Client: The target is a bacterial quinol monooxygenase. What does its site look like?

Consultant: It combines a helical stretch, a loop and a strand whose backbone is open for pairing. All the structures and outcomes here are computed, and none comes from an experiment.

Client: The target sequence is: MMRRVKPAMGALTLAAFMLAVGAGRQARALTVPDKPIVRIAEVEIDPAQIEEYKTYLREEIAASVAREPGVLSLSAVAIAGQPASIRLLEVYASDAAYQAHLRTPHFLKYKQGTADMVRSLRLIETEPVMLCAKGGGSYC

The starting minibinder, of 84 residues, is: MTKEELLKRIDEVEESLKEKYPLGYLYLIKFFEKLRKAVEEEDAEAVKKIYEKIPKMEDADEDEKKAYEELKKLVKEIEEIMSQ

Structure prediction before any mutation:
Amino acid sequence: MMRRVKPAMGALTLAAFMLAVGAGRQARALTVPDKPIVRIAEVEIDPAQIEEYKTYLREEIAASVAREPGVLSLSAVAIAGQPASIRLLEVYASDAAYQAHLRTPHFLKYKQGTADMVRSLRLIETEPVMLCAKGGGSYC
Amino acid sequence: MTKEELLKRIDEVEESLKEKYPLGYLYLIKFFEKLRKAVEEEDAEAVKKIYEKIPKMEDADEDEKKAYEELKKLVKEIEEIMSQ
């Protein structure tokens, strides 16, 4: 009885729903499900300060992954033969998680402590193809 | 410009960044501290080194990028005045 398929939506039903949906939809149509943020960071470091920079970076990464549920993965490497060229793959659960991460005490300590060690920063937005690790992954 | 006028200029830019680019400002607090110290000590070479150490933000979040650009302008202005 309740499982009769509504023929969607006859013109009258559509008009009534469109008026009510229109008003509510203005507020709710602006909400979109959160989407992961996946970025590559390219960081060039002052060669004289590489070891101190990496100490800050390791502390920041460890704290972020341990304390922030919205930081899904942070991986940092130096290009082989180019120790001042750091590359990061960063995975955040949402834009909100990313924005919160930028304001944490451990991230601020890293940014403030390394500000004069960084020669350049380039953030590259990405679309993930697949992000897998043993134990699972967000896009695996 | 006098030392006092340079220090006032630093304060004005810092307050502007706090309002306009609050996240980028938080990342730059130590540059402002170093810049003030260099001006207080009348150390033009230190100001030049600060300018050289400001990172290039090629593609970064807009708030951060603009905060770094404004600091770089300020440090350049001060370096040029102090080198005269």

What does A60V/D61P do in the binder's loop? Ala60 grazes target Leu121 and Leu123, while Asp61 forms a salt bridge with target Arg39 and a hydrogen bond with target Tyr98.

Consultant: Predicted binding drops sharply, and no reliable pose emerges. Proline may distort the loop, though this round cannot separate the two changes.

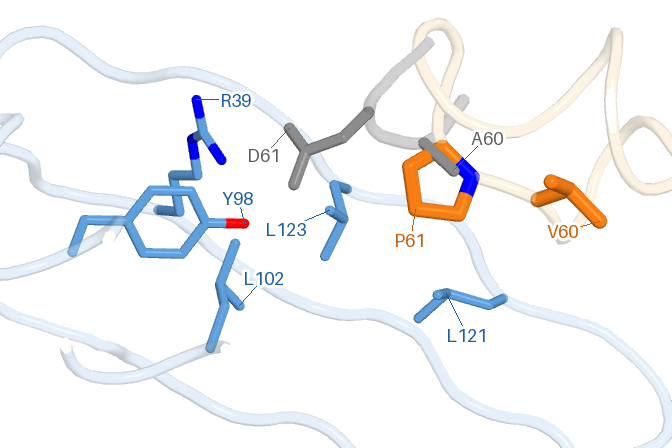
A60V/D61P overlaid on the earlier pose near target Arg39, Tyr98 and Leu121, with old side chains gray, new ones orange and target residues blue. The close-ups each come from a single predicted structure, whose polar contacts are dashed; the text counts only contacts that most of the models share.

Client: And Y27S, in the binder's second helix? Tyr27 lies against target Phe107, Leu108 and Lys111 and hydrogen-bonds to the backbone of Leu102.

Consultant: Computed binding goes far down. Serine keeps only the Lys111 contact, probably because it is too small to cover this largely hydrophobic patch.

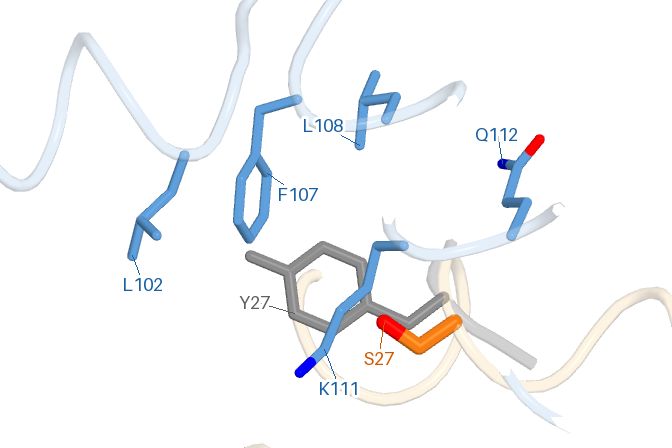
Y27S beside target Leu102, Phe107, Leu108 and Lys111.

Client: What about K56R/D59G? Lys56, on the binder's strand, pairs with the backbone of target Arg119 and Leu121 and touches Ser120. Loop residue Asp59 touches target Arg122 and pairs with Leu123.

Consultant: Predicted binding is improved, making this the working design. Arg56 keeps the same contacts. Gly59 only brushes Leu123, but binder Glu58 takes over that backbone pairing and gains a salt bridge to Arg122. Glycine's flexibility may let the strand settle, although neither change is tested alone.

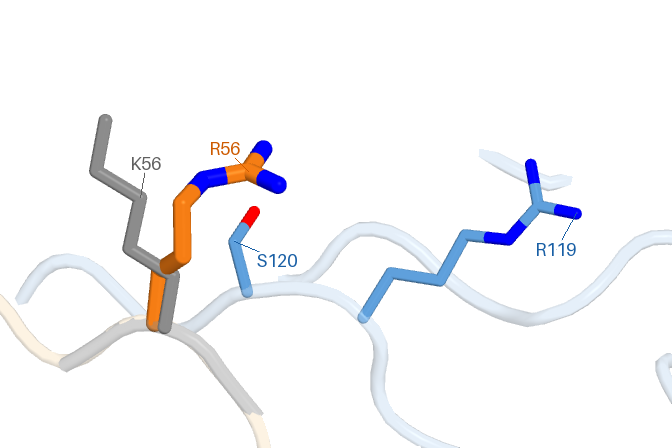
K56R beside target Arg119 and Ser120.

Client: How does L28F fare? Leu28, in the second helix, has no lasting contact with the target.

Consultant: Predicted binding is essentially unchanged, so leucine stays. Phenylalanine finds no steady partner either, which likely explains it.

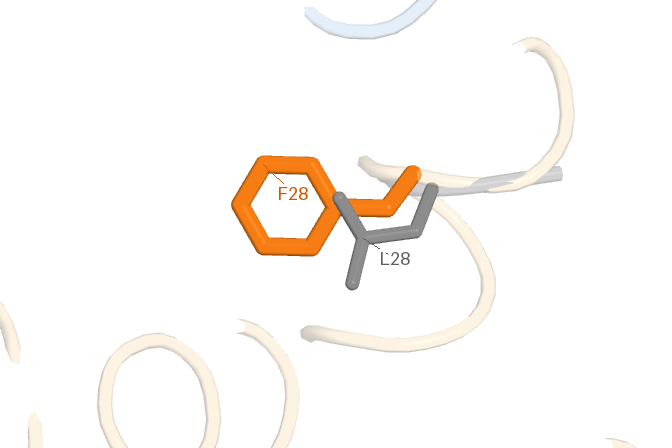
L28F, with no target residue near enough to draw.

Client: Further along that helix, Lys34 forms a salt bridge with target Asp116. What happens with K34N?

Consultant: Computed binding holds about level, and lysine is kept. Asparagine hardly reaches Asp116, while binder Pro55 gains contact with target Arg119. The bridge appears dispensable.

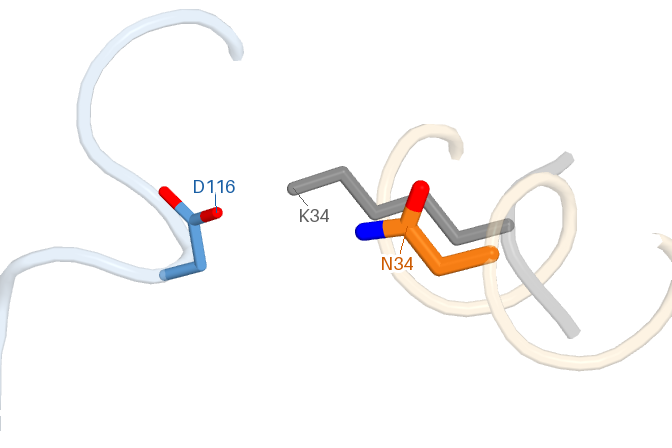
K34N beside target Asp116.

Client: And R56N/M57F on the strand? Arg56 pairs with the target backbone and touches Ser120, and Met57 rests on target Leu121.

Consultant: This pair reduces predicted binding. Asn56 keeps the pairing but loses Ser120, Phe57 reaches both Leu121 and Leu123, and binder Asp61 loses its bond to target Tyr98. Either the shorter side chain or the bulky ring could be responsible.

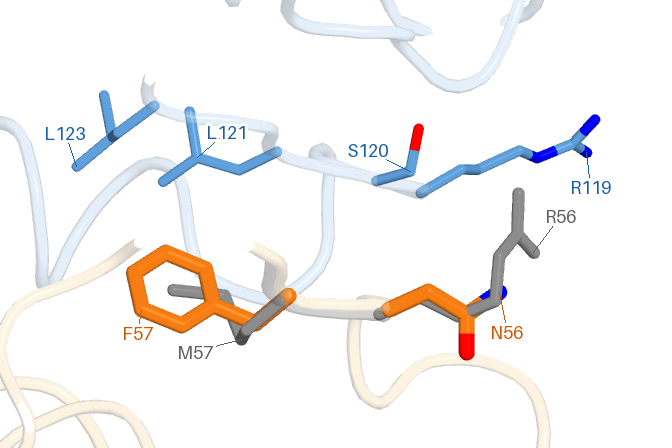
R56N/M57F beside target Arg119, Ser120, Leu121 and Leu123.

Client: What of Y27V/P55E? Tyr27 covers the target's helical patch, and Pro55, just before the binder's strand, sits against target Val118.

Consultant: Computed binding falls steeply, and the binder cannot be placed with confidence. Losing the aromatic ring and putting a charge beside valine may both contribute.

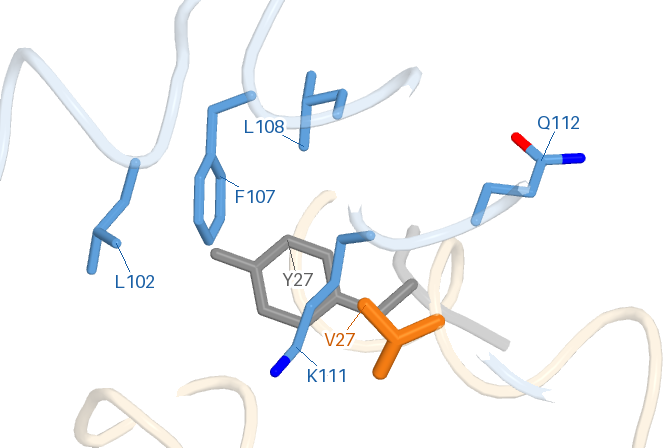
Y27V near target Leu102, Phe107, Leu108 and Lys111.

Client: Suppose Y27Q alone replaces that tyrosine on the same patch?

Consultant: Predicted binding is greatly reduced. Glutamine touches only target Lys111. The binder also loses Asp61's bond to Tyr98 and Glu64's salt bridge to Lys111. A longer polar side chain seems no better a substitute for the ring than serine.

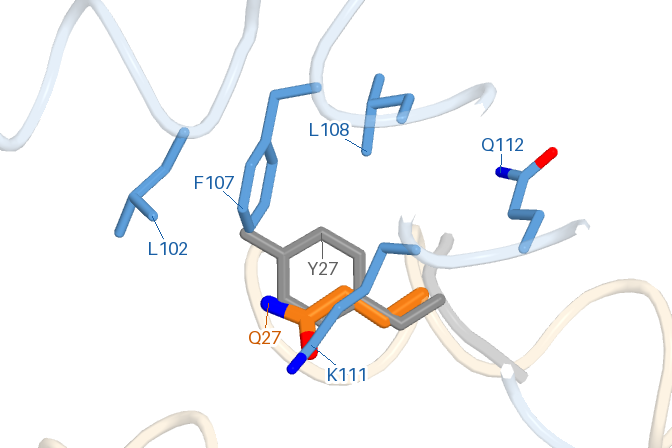
Y27Q beside target Phe107, Leu108 and Lys111.

Client: And L26T/Y27Q? This also changes the tyrosine's neighbor Leu26, whose backbone hydrogen-bonds to target Gln112.

Consultant: Against the working design, computed binding goes down. Thr26 keeps that bond and adds contact with target Leu108, while Gln27 again reaches only Lys111, and binder Asp61 and Glu64 lose their polar links. The drop is milder than with Y27Q alone, perhaps because threonine covers part of the vacated patch.

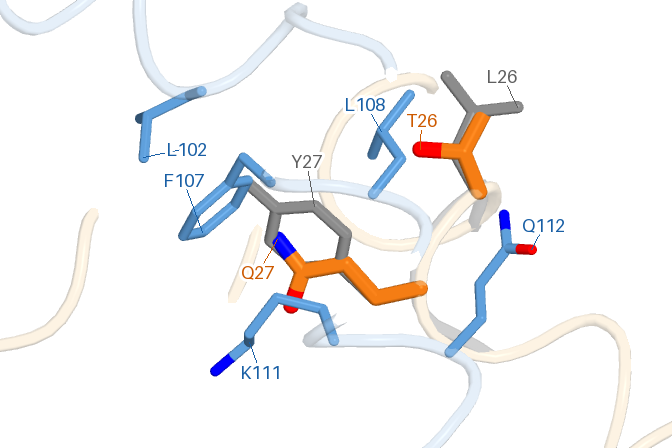
L26T/Y27Q beside target Leu108, Lys111 and Gln112.

Client: What does L23E/K34H/K53W do? Leu23, in the second helix, touches target Leu102 and Arg103. Lys34 bridges to target Asp116, and Lys53, in the third helix, leans on it.

Consultant: There is a large loss of predicted binding. Glu23 bridges to Arg103, His34 hydrogen-bonds to Asp116, and Trp53 meets target Arg119. However, position 23 leaves Leu102, Tyr27 loses its hydrogen bond, and Asp61 loses its bridge. New polar links may not repay the lost hydrophobic packing, but no single change can be blamed.

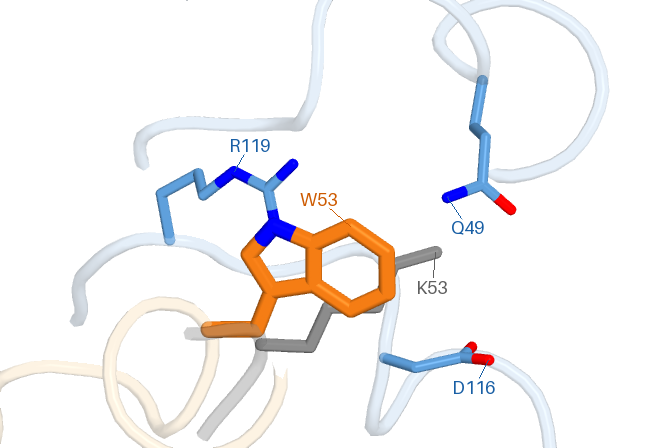
K53W near target Gln49, Asp116 and Arg119.

Client: How about K34Q/P55V, where lysine bridges to target Asp116 and proline touches target Val118?

Consultant: Computed binding goes down heavily. Neither new residue holds a contact, the binder shifts, and its Arg56 loses backbone pairing and ends up near the like-charged target Arg119. Since K34N is tolerated, the likelier cause is losing proline, whose rigid ring may align the strand.

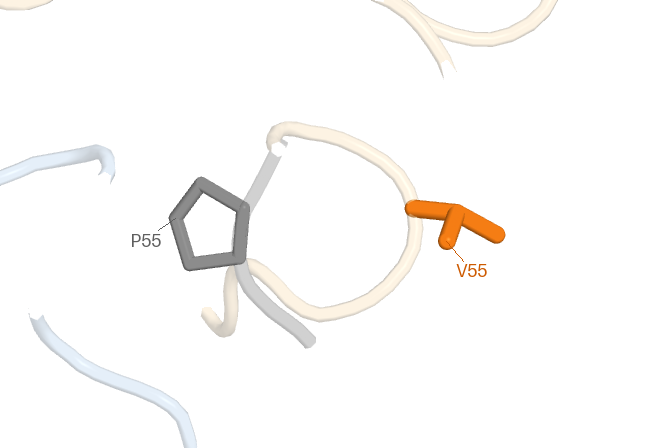
P55V with the old binder overlaid on the new pose and no target residue near enough to draw.

Client: And K34L, putting a hydrophobic residue in place of that Asp116 bridge?

Consultant: Predicted binding scarcely moves, and the change is not kept. Leucine only skims Asp116, binder Pro55 gains target Arg119, and binder Asp61 loses its links to target Arg39 and Tyr98. Again, the bridge looks optional.

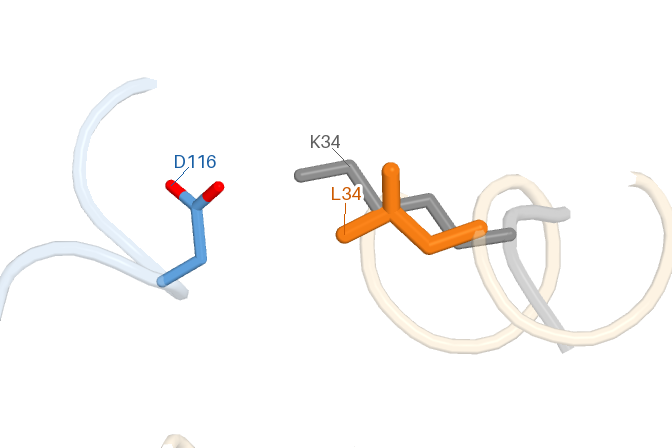
K34L beside target Asp116.

Client: What about A60V by itself? In the working design, Ala60 just grazes target Leu123.

Consultant: Computed binding goes up, and Val60 joins the working design. It nestles against target Leu121 and Leu123, and this hydrophobic packing apparently outweighs the loss of Asp61's salt bridge and hydrogen bond. That points to proline as the trouble in the first round, although the surrounding sequence now differs.

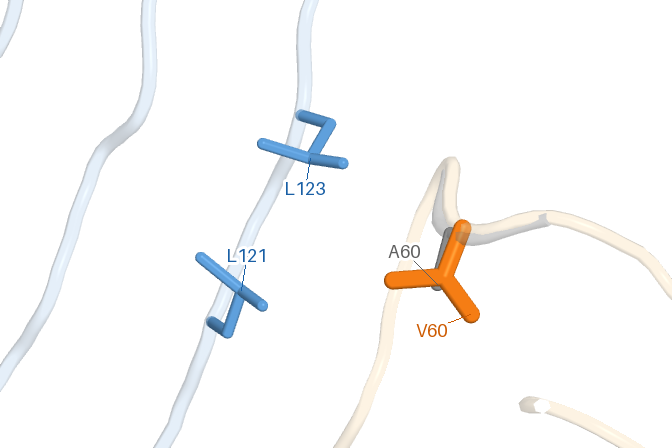
A60V beside target Leu121 and Leu123.

Client: And K53E/M57L/I78V? Lys53 touches target Asp116, Met57 touches target Leu121, and Ile78, in the fourth helix, has no stable target contact.

Consultant: Together they improve predicted binding, so all three are carried forward. Leu57 stays on Leu121, Val78 remains off the interface, and Glu53 sits against Asp116 despite their like charges. Binder Lys30 gains contact with Asp116, and Pro55 with target Arg119. Leucine may fit more snugly, but the contacts don't clearly explain the gain.

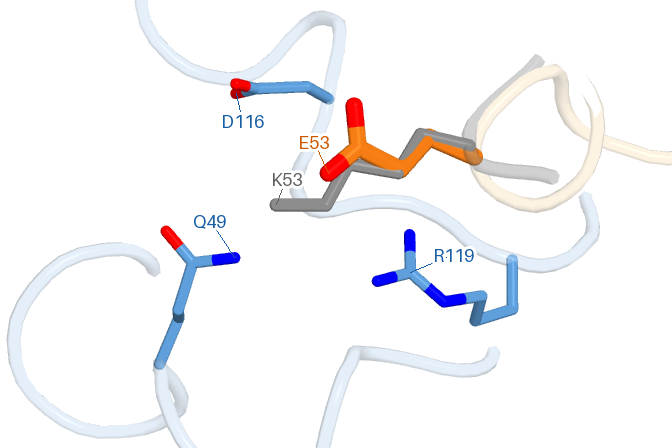
K53E near target Gln49, Asp116 and Arg119.

Client: Ile29, in the second helix, lightly touches target Gln112. What comes of I29L?

Consultant: Computed binding is about the same, so isoleucine remains. Leucine makes the same glancing contact, plausibly too peripheral to matter.

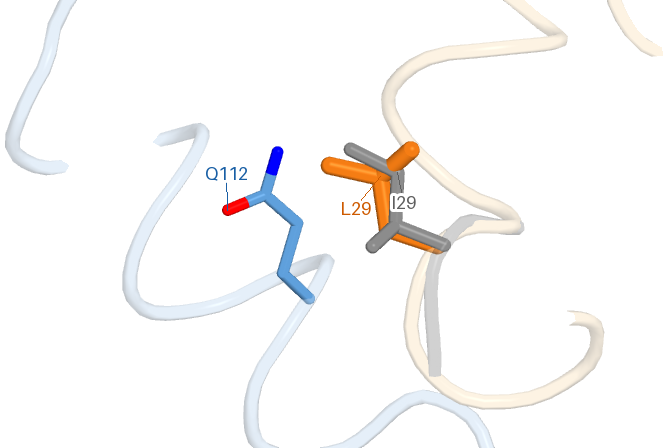
I29L beside target Gln112.

Client: What about E53Y/R56E/E58Y? Glu53 adjoins target Asp116. Arg56 and Glu58 pair with the target strand, the former touching Ser120 and the latter bridging to Arg122.

Consultant: Predicted binding is reduced. Backbone pairing survives, but the Ser120 contact and Arg122 bridge disappear, and Tyr53 only brushes the target around Asp116. The strand's side chains probably matter too, though these changes cannot be disentangled.

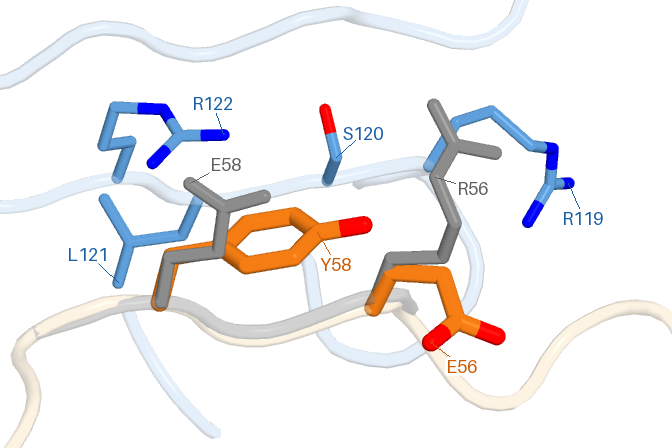
R56E/E58Y beside target Arg119, Ser120, Leu121 and Arg122.

Client: And D61R/E64K? Asp61 now grazes target Tyr98, Gln99 and Leu102, while Glu64, in the fourth helix, bridges to target Lys111.

Consultant: Computed binding plunges, leaving no trustworthy pose. Repulsion is a reasonable guess, since the new positive charges would lie near target Arg39 and Lys111.

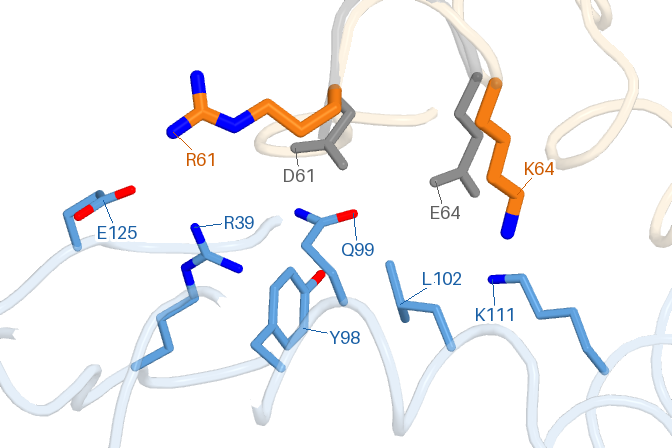
D61R/E64K overlaid on the earlier pose near target Arg39, Tyr98 and Lys111.

Client: How does R56A/L57A/Y68M fare? Arg56 touches target Ser120, Leu57 rests on target Leu121, and Tyr68, in the fourth helix, skims target Lys111.

Consultant: Predicted binding goes down. Ala56 keeps its backbone bonds but loses Ser120, Ala57 hardly reaches Leu121, and Met68 has no steady partner. Binder Pro55 also loses target Arg119. Thinner packing along the strand is the likely cost, though Y68M may contribute.

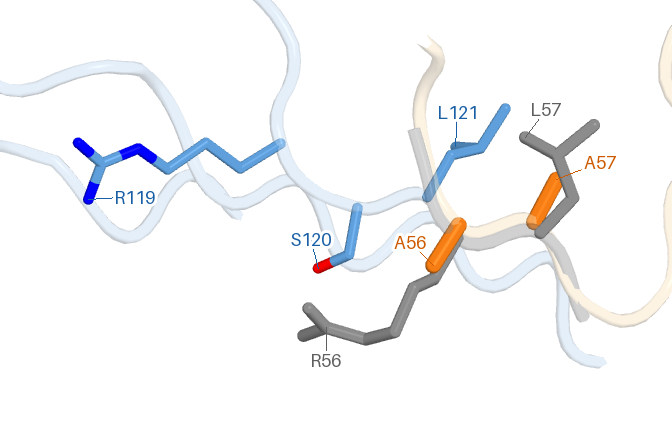
R56A/L57A beside target Arg119, Ser120 and Leu121.

Client: Which design comes out best overall?

Consultant: The one carrying K53E/K56R/M57L/D59G/A60V/I78V. Its predicted binding is greatly improved over the start, and its interface is confidently modelled. Its sequence is: MTKEELLKRIDEVEESLKEKYPLGYLYLIKFFEKLRKAVEEEDAEAVKKIYEEIPRLEGVDEDEKKAYEELKKLVKEVEEIMSQ

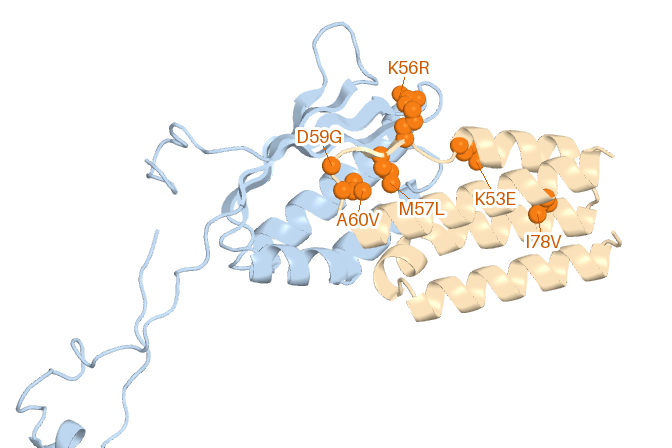
The final complex, with the target pale blue, the binder pale orange and side chains that differ from the start as orange spheres.

Client: So what does this target want from a binder?

Consultant: The predictions favor two anchors. One is Tyr27, with its aromatic ring against target Phe107, Leu108 and Lys111, flanked by hydrophobic Leu23. The tyrosine's hydrogen bond is absent from the final model, suggesting that packing matters more.

The other is the strand at binder positions 56 to 58, paired with target Arg119, Leu121 and Leu123. Here the predictions favor Pro55 leading in, a long side chain at 56, leucine at 57, glutamate at 58 facing target Arg122, then Gly59 and hydrophobic Val60. Of these, only valine's benefit is shown by a single change. An acidic residue at 64 also suits target Lys111.

Binder positions 28, 29 and 34 tolerate the single changes tried. The predictions argue against small or polar replacements for Tyr27 and, less certainly because the changes come in groups, against replacing Pro55, trimming the strand to alanines, putting proline at 61, or making 61 and 64 positive.